The target was a nucleotidyl transferase domain-containing protein from Chromatiaceae.

Target sequence: MRIDDLLEQPPPGTAGALGLLRETLEQPFFVTNGDLLTKADFRKILDFHREEESDFTVGAVRYDISVPYGVLLQEDDHIKGIVEKPVYRHDVNAGIYLMNPELRQRIPKGQRTDMTDLMTTLLAEKKRLLTYPIIEYWLDIGRHPDLELARAEFDVHFGEG

Starting minibinder sequence: RRELLREILEVLERDSEDGEGVGAVADRLLDDDDAEVVALELAEDDDGFVFFVVFEEPDPYVINIFRINEEQRREIERLLRR

Modelled complex:
Amino acid sequence: MRIDDLLEQPPPGTAGALGLLRETLEQPFFVTNGDLLTKADFRKILDFHREEESDFTVGAVRYDISVPYGVLLQEDDHIKGIVEKPVYRHDVNAGIYLMNPELRQRIPKGQRTDMTDLMTTLLAEKKRLLTYPIIEYWLDIGRHPDLELARAEFDVHFGEG
Amino acid sequence: RRELLREILEVLERDSEDGEGVGAVADRLLDDDDAEVVALELAEDDDGFVFFVVFEEPDPYVINIFRINEEQRREIERLLRR
Repeated sequence: MRIDDLLEQPPPGTAGALGLLRETLEQPFFVTNGDLLTKADFRKILDFHREEESDFTVGAVRYDISVPYGVLLQEDDHIKGIVEKPVYRHDVNAGIYLMNPELRQRIPKGQRTDMTDLMTTLLAEKKRLLTYPIIEYWLDIGRHPDLELARAEFDVHFGEG
Repeated sequence: RRELLREILEVLERDSEDGEGVGAVADRLLDDDDAEVVALELAEDDDGFVFFVVFEEPDPYVINIFRINEEQRREIERLLRR
């Protein structure tokens, strides 16, 4: 239970921070967090973005949750159904964004703006937001701090003898 | 510019819980001879200190964003002033 709390940190990519960048951006640009470990090929994502005429492309990683039991569907104390060994499939935000330069103008100055807030605004404006599947190695180190710490501590304690 | 960024990445990795993973995207792009570091910027927002690395490769730009602590901000600021 406490482990789940520590694993709940989302990939960063605060859109508000982009408003602080002074560099002028006149072409589509990628935004990634510094603690993201990936071998994703940015050129392939750019090719997809242009070929599909995307306004905003988000890297997505498949995350499946398998339940090795029958899951009871209940209404109060009444069983209404059973799903045997379900697999719940999700595409999760990989923290890799590619956006057209004019979208940076949608970021309010002086306000905290998460990437989710920006995406919501763009969807309301009927912009074309697409996902790109990341099949290469991907690890968000900030998402699993206890696991990464545990692996490092394991290597120190057991690797030395 | 690239050498400066390598020094800055060492600062970022020093205090990391997993020093091997911080800056991995920037390290990968630095190993690409075609990638150019076009900006290294410090900023501060309501959530704290931010450091930007901007690469131009491939076309388009790649912006790598780091949330940093005050000690890291001071050391990076010192390196940038050289």

All structures and effects described here were computed, not measured by experiment.

## Trial 1: E17->Q

The starting design served as the first template, the best design so far against which a substitution was judged. E17->Q removed the charge from a binder loop residue that had no consistent contact with the target. The variant was predicted to match the template. Q17 found no steady partner either, which suggested that this charge contributed little, and E17 was kept.

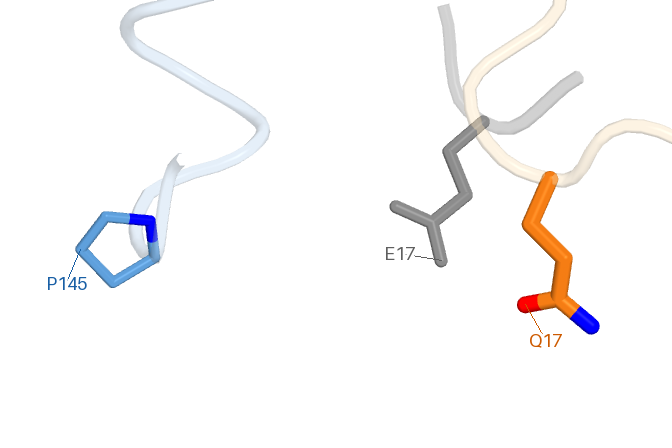
E17->Q and target P145, with the old side chain in gray, the new one in orange and the target in blue. Here and below, any dashes link polar atoms that lie close in one sampled model; the discussion ignores those that don't recur across predictions.

## Trial 2: D18->Y

D18->Y placed an aromatic ring at the next loop position, where the aspartate had only grazed target I141. Binding was modelled for this variant, and the result was parity with the template. Y18 made no lasting contact, so its larger surface apparently went unused. Elsewhere, binder N64 lost its hydrogen bonds to the backbone of target T32 and N33 at no evident cost. The template was unchanged.

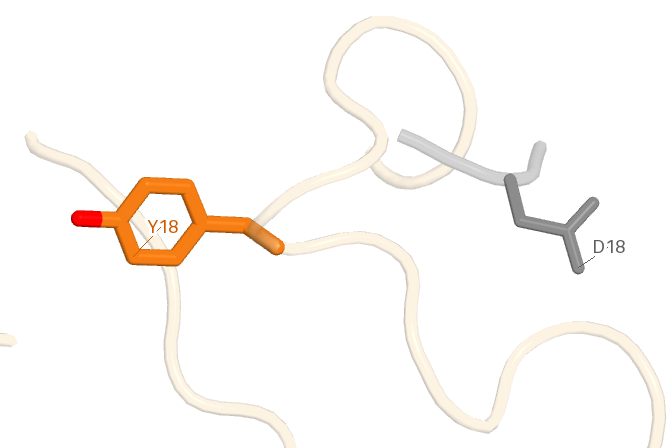
D18->Y, with the old binder superimposed on the new pose and no target residue near enough to be drawn.

## Trial 3: E41->L

E41->L altered the binder's first strand. The glutamate had rested against target L21 and R22 and hydrogen-bonded to the backbone of R22 and E23, close to the like charge of E23. With leucine in its place, predicted binding went down.

L41 lay against target R2 and L21, and the binder shifted. New contacts formed, including a salt bridge from binder D45 to target R112, but binder A39 left target E23, and binder A43 and D45 left target L20. A leucine side chain cannot form hydrogen bonds, so the loss of a polar anchor probably outweighed any relief of charge repulsion. E41 was retained.

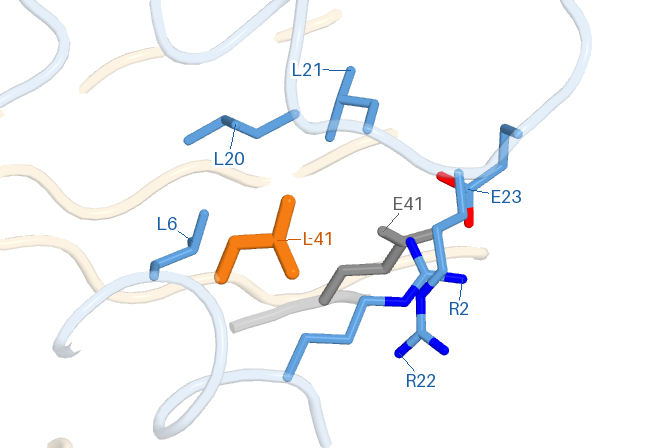
E41->L with target R2, L6 and L20 through E23.

## Trial 4: N64->I

N64->I replaced an asparagine in the binder's third strand that had hydrogen-bonded to target T32 and to the backbone of T32 and N33. Once this substitution was made, predicted recognition of the target improved.

I64 made only light contact with target T32, N33 and G34, while neighboring binder I63 gained packing against target L18. Isoleucine is beta-branched and favors strand geometry, so it may have steadied a strand that paired with the target backbone. The variant became the template.

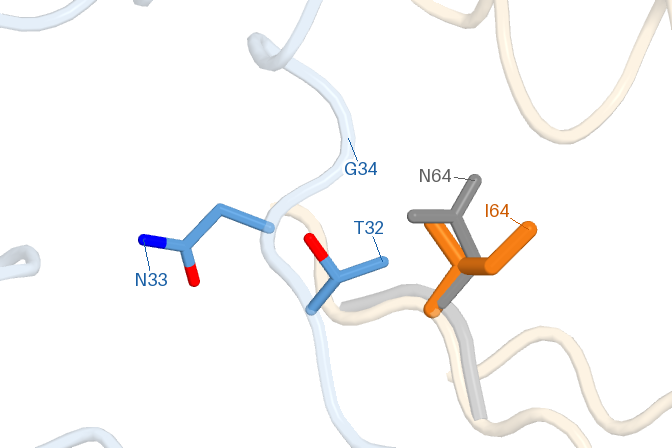
N64->I with target T32, N33 and G34.

## Trial 5: E41->Q

E41->Q neutralized the binder glutamate that contacted target L21 and R22 and bonded to the backbone of R22 and E23. In the predictions, the variant stood level with the template. Q41 kept the packing and hydrogen-bonded to the backbone of target L20 and R22. Set beside the leucine result, this suggested that hydrogen bonding mattered more here than charge. The substitution was not adopted.

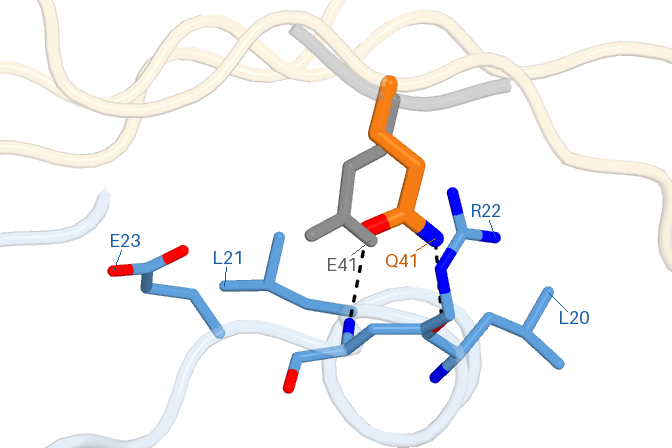
E41->Q with target L20, L21, R22 and E23.

## Trial 6: Y61->H

Y61->H put a smaller ring in the binder's third strand, where tyrosine had lain against target L25, Q27 and F29 and paired with the backbone of F30. The computed result for binding was parity with the template. H61 kept the L25 contact and the backbone bond but no longer packed against Q27 or F29, so those two contacts appeared dispensable. Y61 stayed.

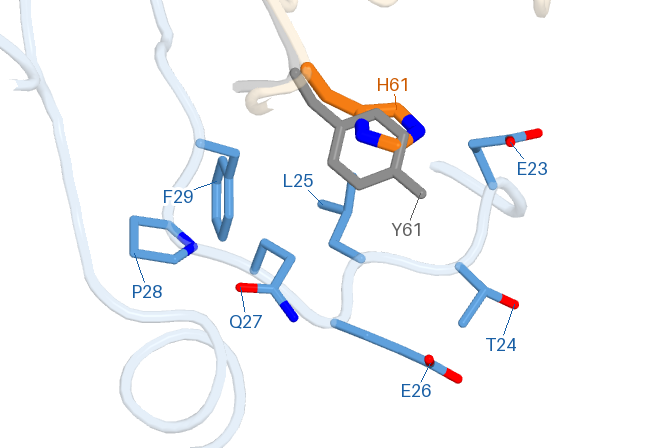
Y61->H with the target segment from E23 to F29.

## Trial 7: R67->K

R67->K preserved the positive charge of a third-strand binder residue that had brushed target P12, G13, T14 and A17. With this substitution, predicted binding fell.

K67 had no persistent target contact, and binder Y61 lost its packing against target Q27 and F29. The contacts did not readily explain the decline, since those of arginine were slight and the same packing had been lost without penalty in trial 6. R67 was kept.

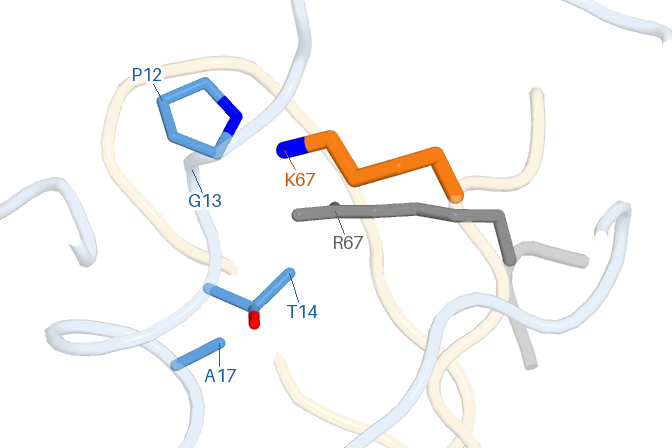
R67->K with target P12, G13, T14 and A17.

## Trial 8: F66->L

F66->L removed an aromatic ring in the binder's third strand that had rested on target G34. Recognition of the target was predicted to deteriorate sharply.

L66 still touched G34, and binder V25 gained a contact with target T32, so no lost partner accounted for the size of the effect. Glycine leaves its backbone exposed, and a flat ring may have covered that surface much better than a branched aliphatic group. The template retained F66.

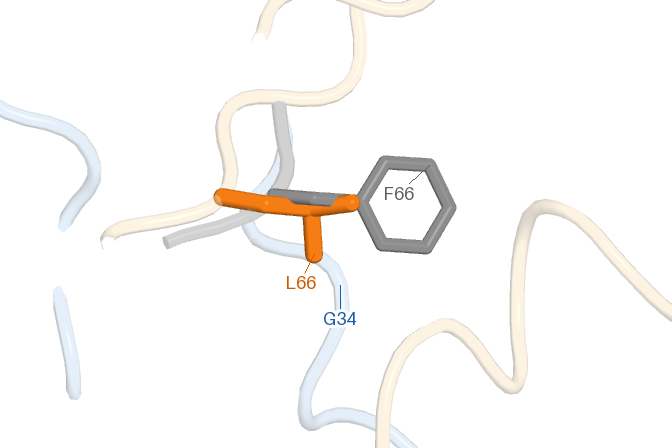
F66->L with target G34.

## Trial 9: D59->G

D59->G removed the side chain of a binder loop residue, just before the third strand, that had formed a salt bridge with target R50. The variant was predicted to outperform the template.

G59 only skimmed target Q27, P28, L46 and R50, and binder R28 lost a hydrogen bond to the backbone of target T38. The contacts therefore offered no clear explanation. Glycine tolerates backbone angles that strain other residues and may have eased the turn into the strand. G59 was carried forward with I64.

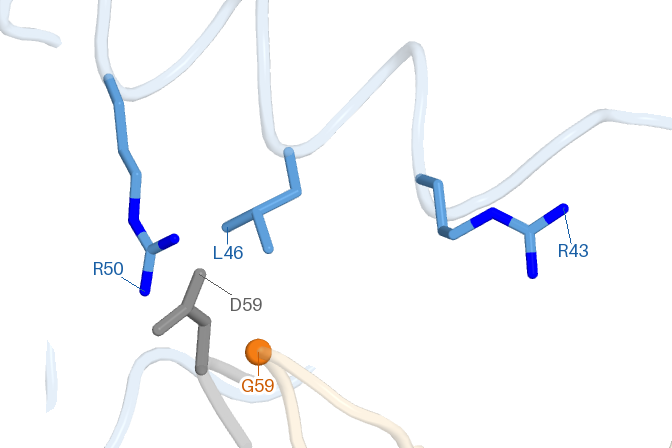
D59->G with target R43, L46 and R50.

## Trial 10: E56->R

E56->R reversed the charge of a residue in the binder's second strand that had no stable contact with the target. Modelled binding showed neither gain nor loss relative to the template. R56 likewise failed to engage the target, which probably explained the indifference to charge. E56 remained.

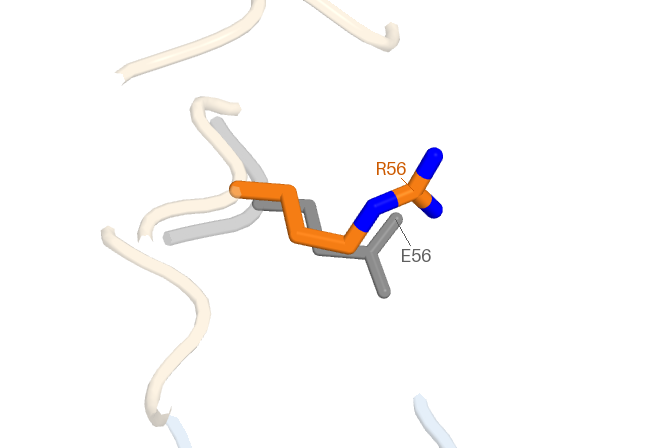
E56->R, with no target residue close enough to be shown.

## Trial 11: P60->A

P60->A replaced the proline at the start of the binder's third strand, which had sat against target F30 and L46. With alanine at this position, predicted binding went up.

A60 kept both contacts, and its surroundings gained others. Binder E56 hydrogen-bonded to target Q27, the backbone of binder G59 bonded to target R50, and binder Y61 reached target E26. Removing the proline ring probably let this segment settle more closely onto the target. A60 joined G59 and I64 in the template.

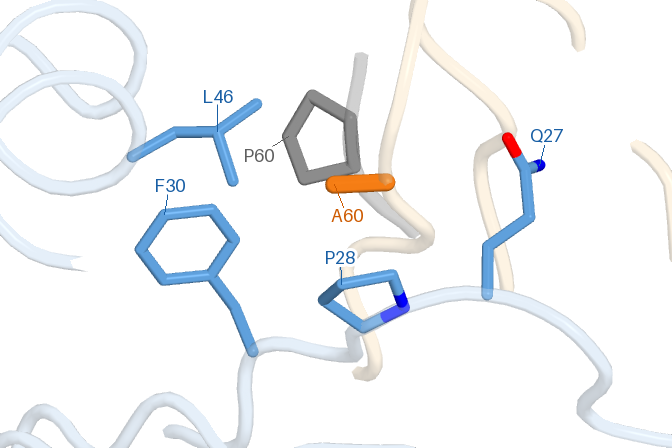
P60->A with target Q27, P28, F30 and L46.

## Trial 12: I65->V

I65->V shortened a third-strand binder residue that had contacted target V31 and paired with the backbone of T32 and G34. Recognition was predicted to continue unaltered.

V65 kept the backbone bonds but gave up the V31 contact. Binder A24 gained packing against target L37, while binder F52 lost it with target L18. Either beta-branched residue appeared able to support the strand pairing, and I65 was kept.

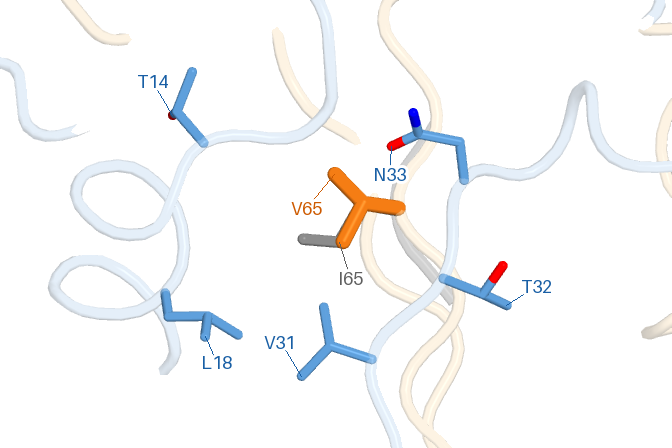
I65->V with target T14, L18, V31, T32 and N33.

## Trial 13: E44->K

E44->K reversed a charge in the binder's first strand, where glutamate had made marginal contact with target L20. The variant's computed standing equalled that of the template. K44 touched L20 just as lightly, and neither residue had a charged partner on the target, a likely reason for the lack of effect. The template was unchanged.

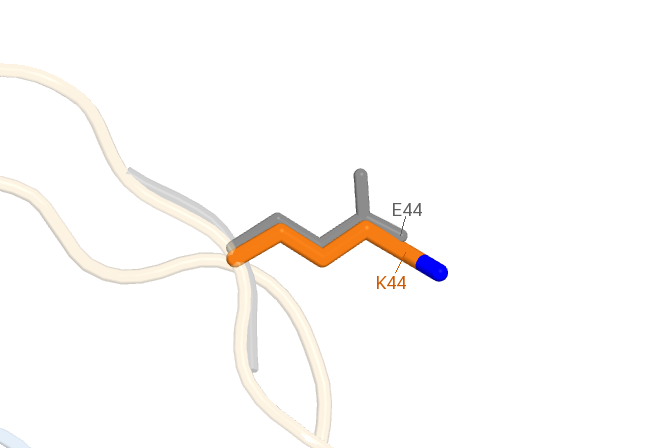
E44->K, with no target residue within drawing range.

## Trial 14: V38->K

V38->K introduced a positive charge at a first-strand binder position that had only grazed target E23. When binding was modelled, the result was parity with the template. K38 packed against E23 and formed a salt bridge with it. Such pairs compete with water and restrict a flexible side chain, costs that may have cancelled the attraction. V38 was retained.

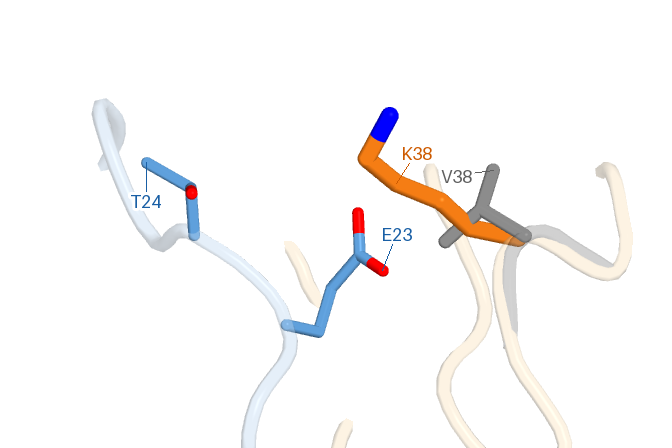
V38->K with target E23 and T24.

## Trial 15: A39->V

A39->V enlarged the adjacent binder residue, which had lain against target E23. Predicted binding stayed where it was.

V39 kept that contact. Binder E41 gained a salt bridge with target R22 but lost its packing against L21 and its bonds to the backbone of R22 and E23. One polar attachment may have compensated for the other, an option that leucine at position 41 had lacked. A39 stayed in the template.

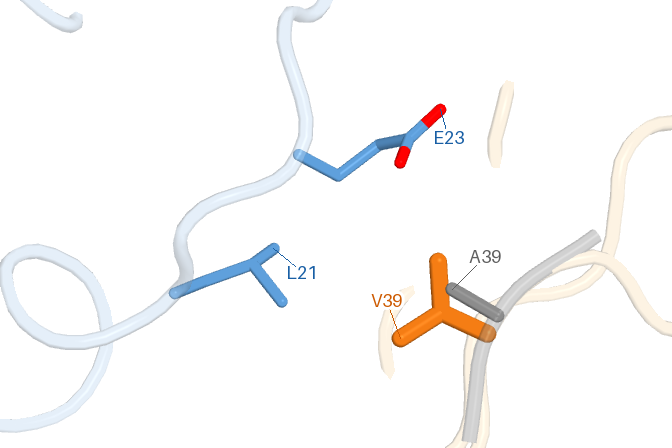
A39->V with target L21 and E23.

## Trial 16: A60->I

A60->I added hydrophobic bulk where the binder's alanine had met target F30 and L46. With this substitution, recognition was predicted to deteriorate.

I60 touched the same residues, and contacts appeared from binder V50 to target A17, binder G59 to target Q27 and binder I63 to target V31. These gains did not explain the decline. Because alanine had surpassed both proline and isoleucine, the site probably suited a small residue that left the backbone room to settle. A60 was kept.

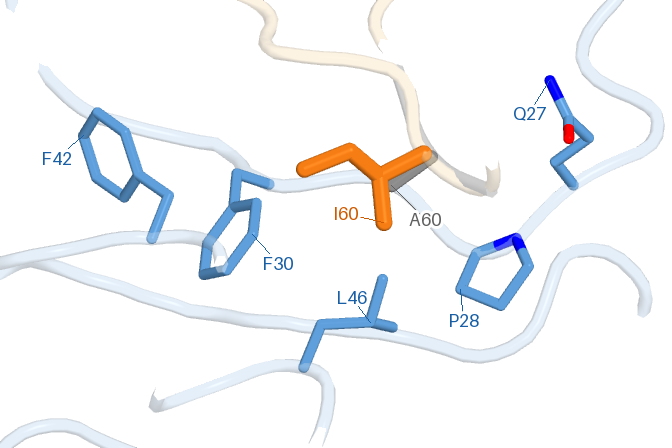
A60->I with target Q27, P28, F30, F42 and L46.

## Trial 17: I63->L

I63->L moved the branch point of a third-strand binder side chain that had nestled among target L18, L21, L25 and F29, while its backbone paired with F30 and T32. The variant was predicted to match the template. L63 kept the backbone bonds and the L18 and L21 contacts but lost L25 and F29, and binder F52 lost target L18. This hydrophobic patch seemed to tolerate either shape. I63 remained.

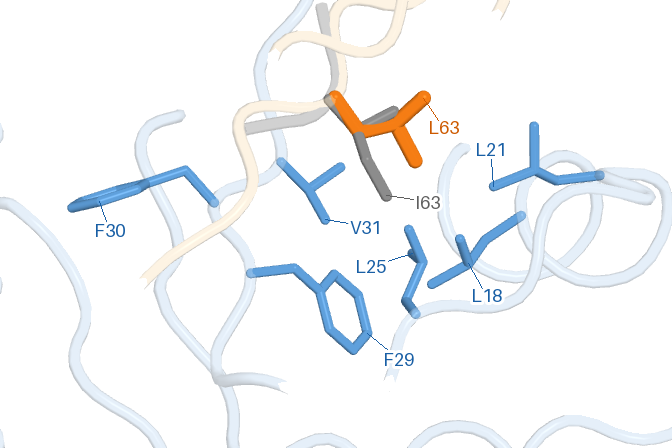
I63->L with target L18, L21, L25, F29, F30 and V31.

## Trial 18: E41->Q

E41->Q was repeated in a template that now included G59 and A60. Binder E41 still contacted target L21 and R22 and bonded to the backbone of R22 and E23. Computed binding was on a par with the template. Q41 again kept the packing and bonded to the backbone of target L20 and R22, supporting the inference that a neutral polar group sufficed. E41 was retained.

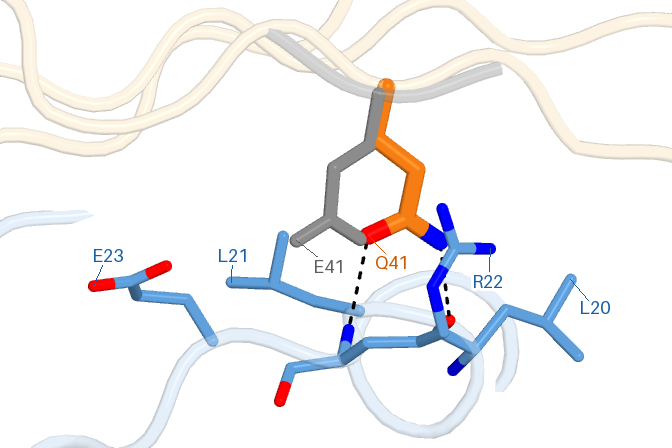
E41->Q in the updated template, with target L20, L21, R22 and E23.

## The best design

The best design combined D59->G, P60->A and N64->I. It was predicted to bind far better than the starting design, and its interface was modelled with confidence.

Final sequence: RRELLREILEVLERDSEDGEGVGAVADRLLDDDDAEVVALELAEDDDGFVFFVVFEEPGAYVIIIFRINEEQRREIERLLRR

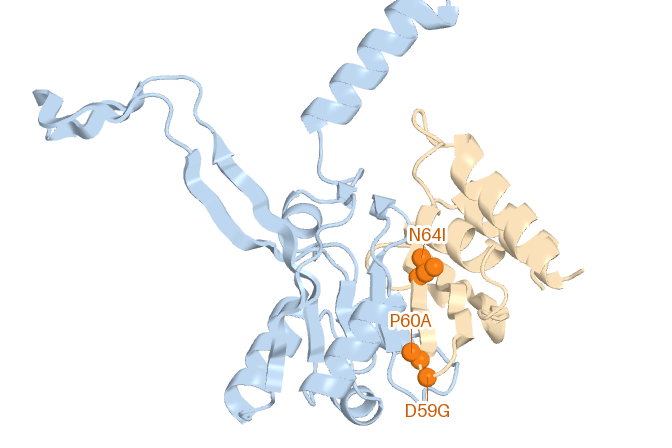
The whole final complex, with the target in pale blue, the binder in pale orange and the side chains that differ from the start as orange spheres.

## What the predictions favored

The modelled interface centered on the binder's third strand, where Y61, I63 and I65 formed backbone hydrogen bonds with target P28, F30, T32 and G34. Hydrophobic side chains flanked this pairing. Binder F52, V54, Y61 and I63 covered the patch around target L18, L21, L25 and F29, while binder V25, A60 and V62 covered target F30, F42 and L46. Histidine at binder position 61, leucine at 63 and valine at 65 were each tolerated.

The predictions favored a binder with glycine at 59, a small residue at 60 and isoleucine at 64, probably because these helped seat the strand. They also favored phenylalanine at 66, arginine at 67 and a side chain capable of hydrogen bonding at 41. The choices to avoid were leucine at 66 above all, along with leucine at 41, isoleucine at 60 and lysine at 67. Altering peripheral charges brought no predicted benefit, even when it created a salt bridge.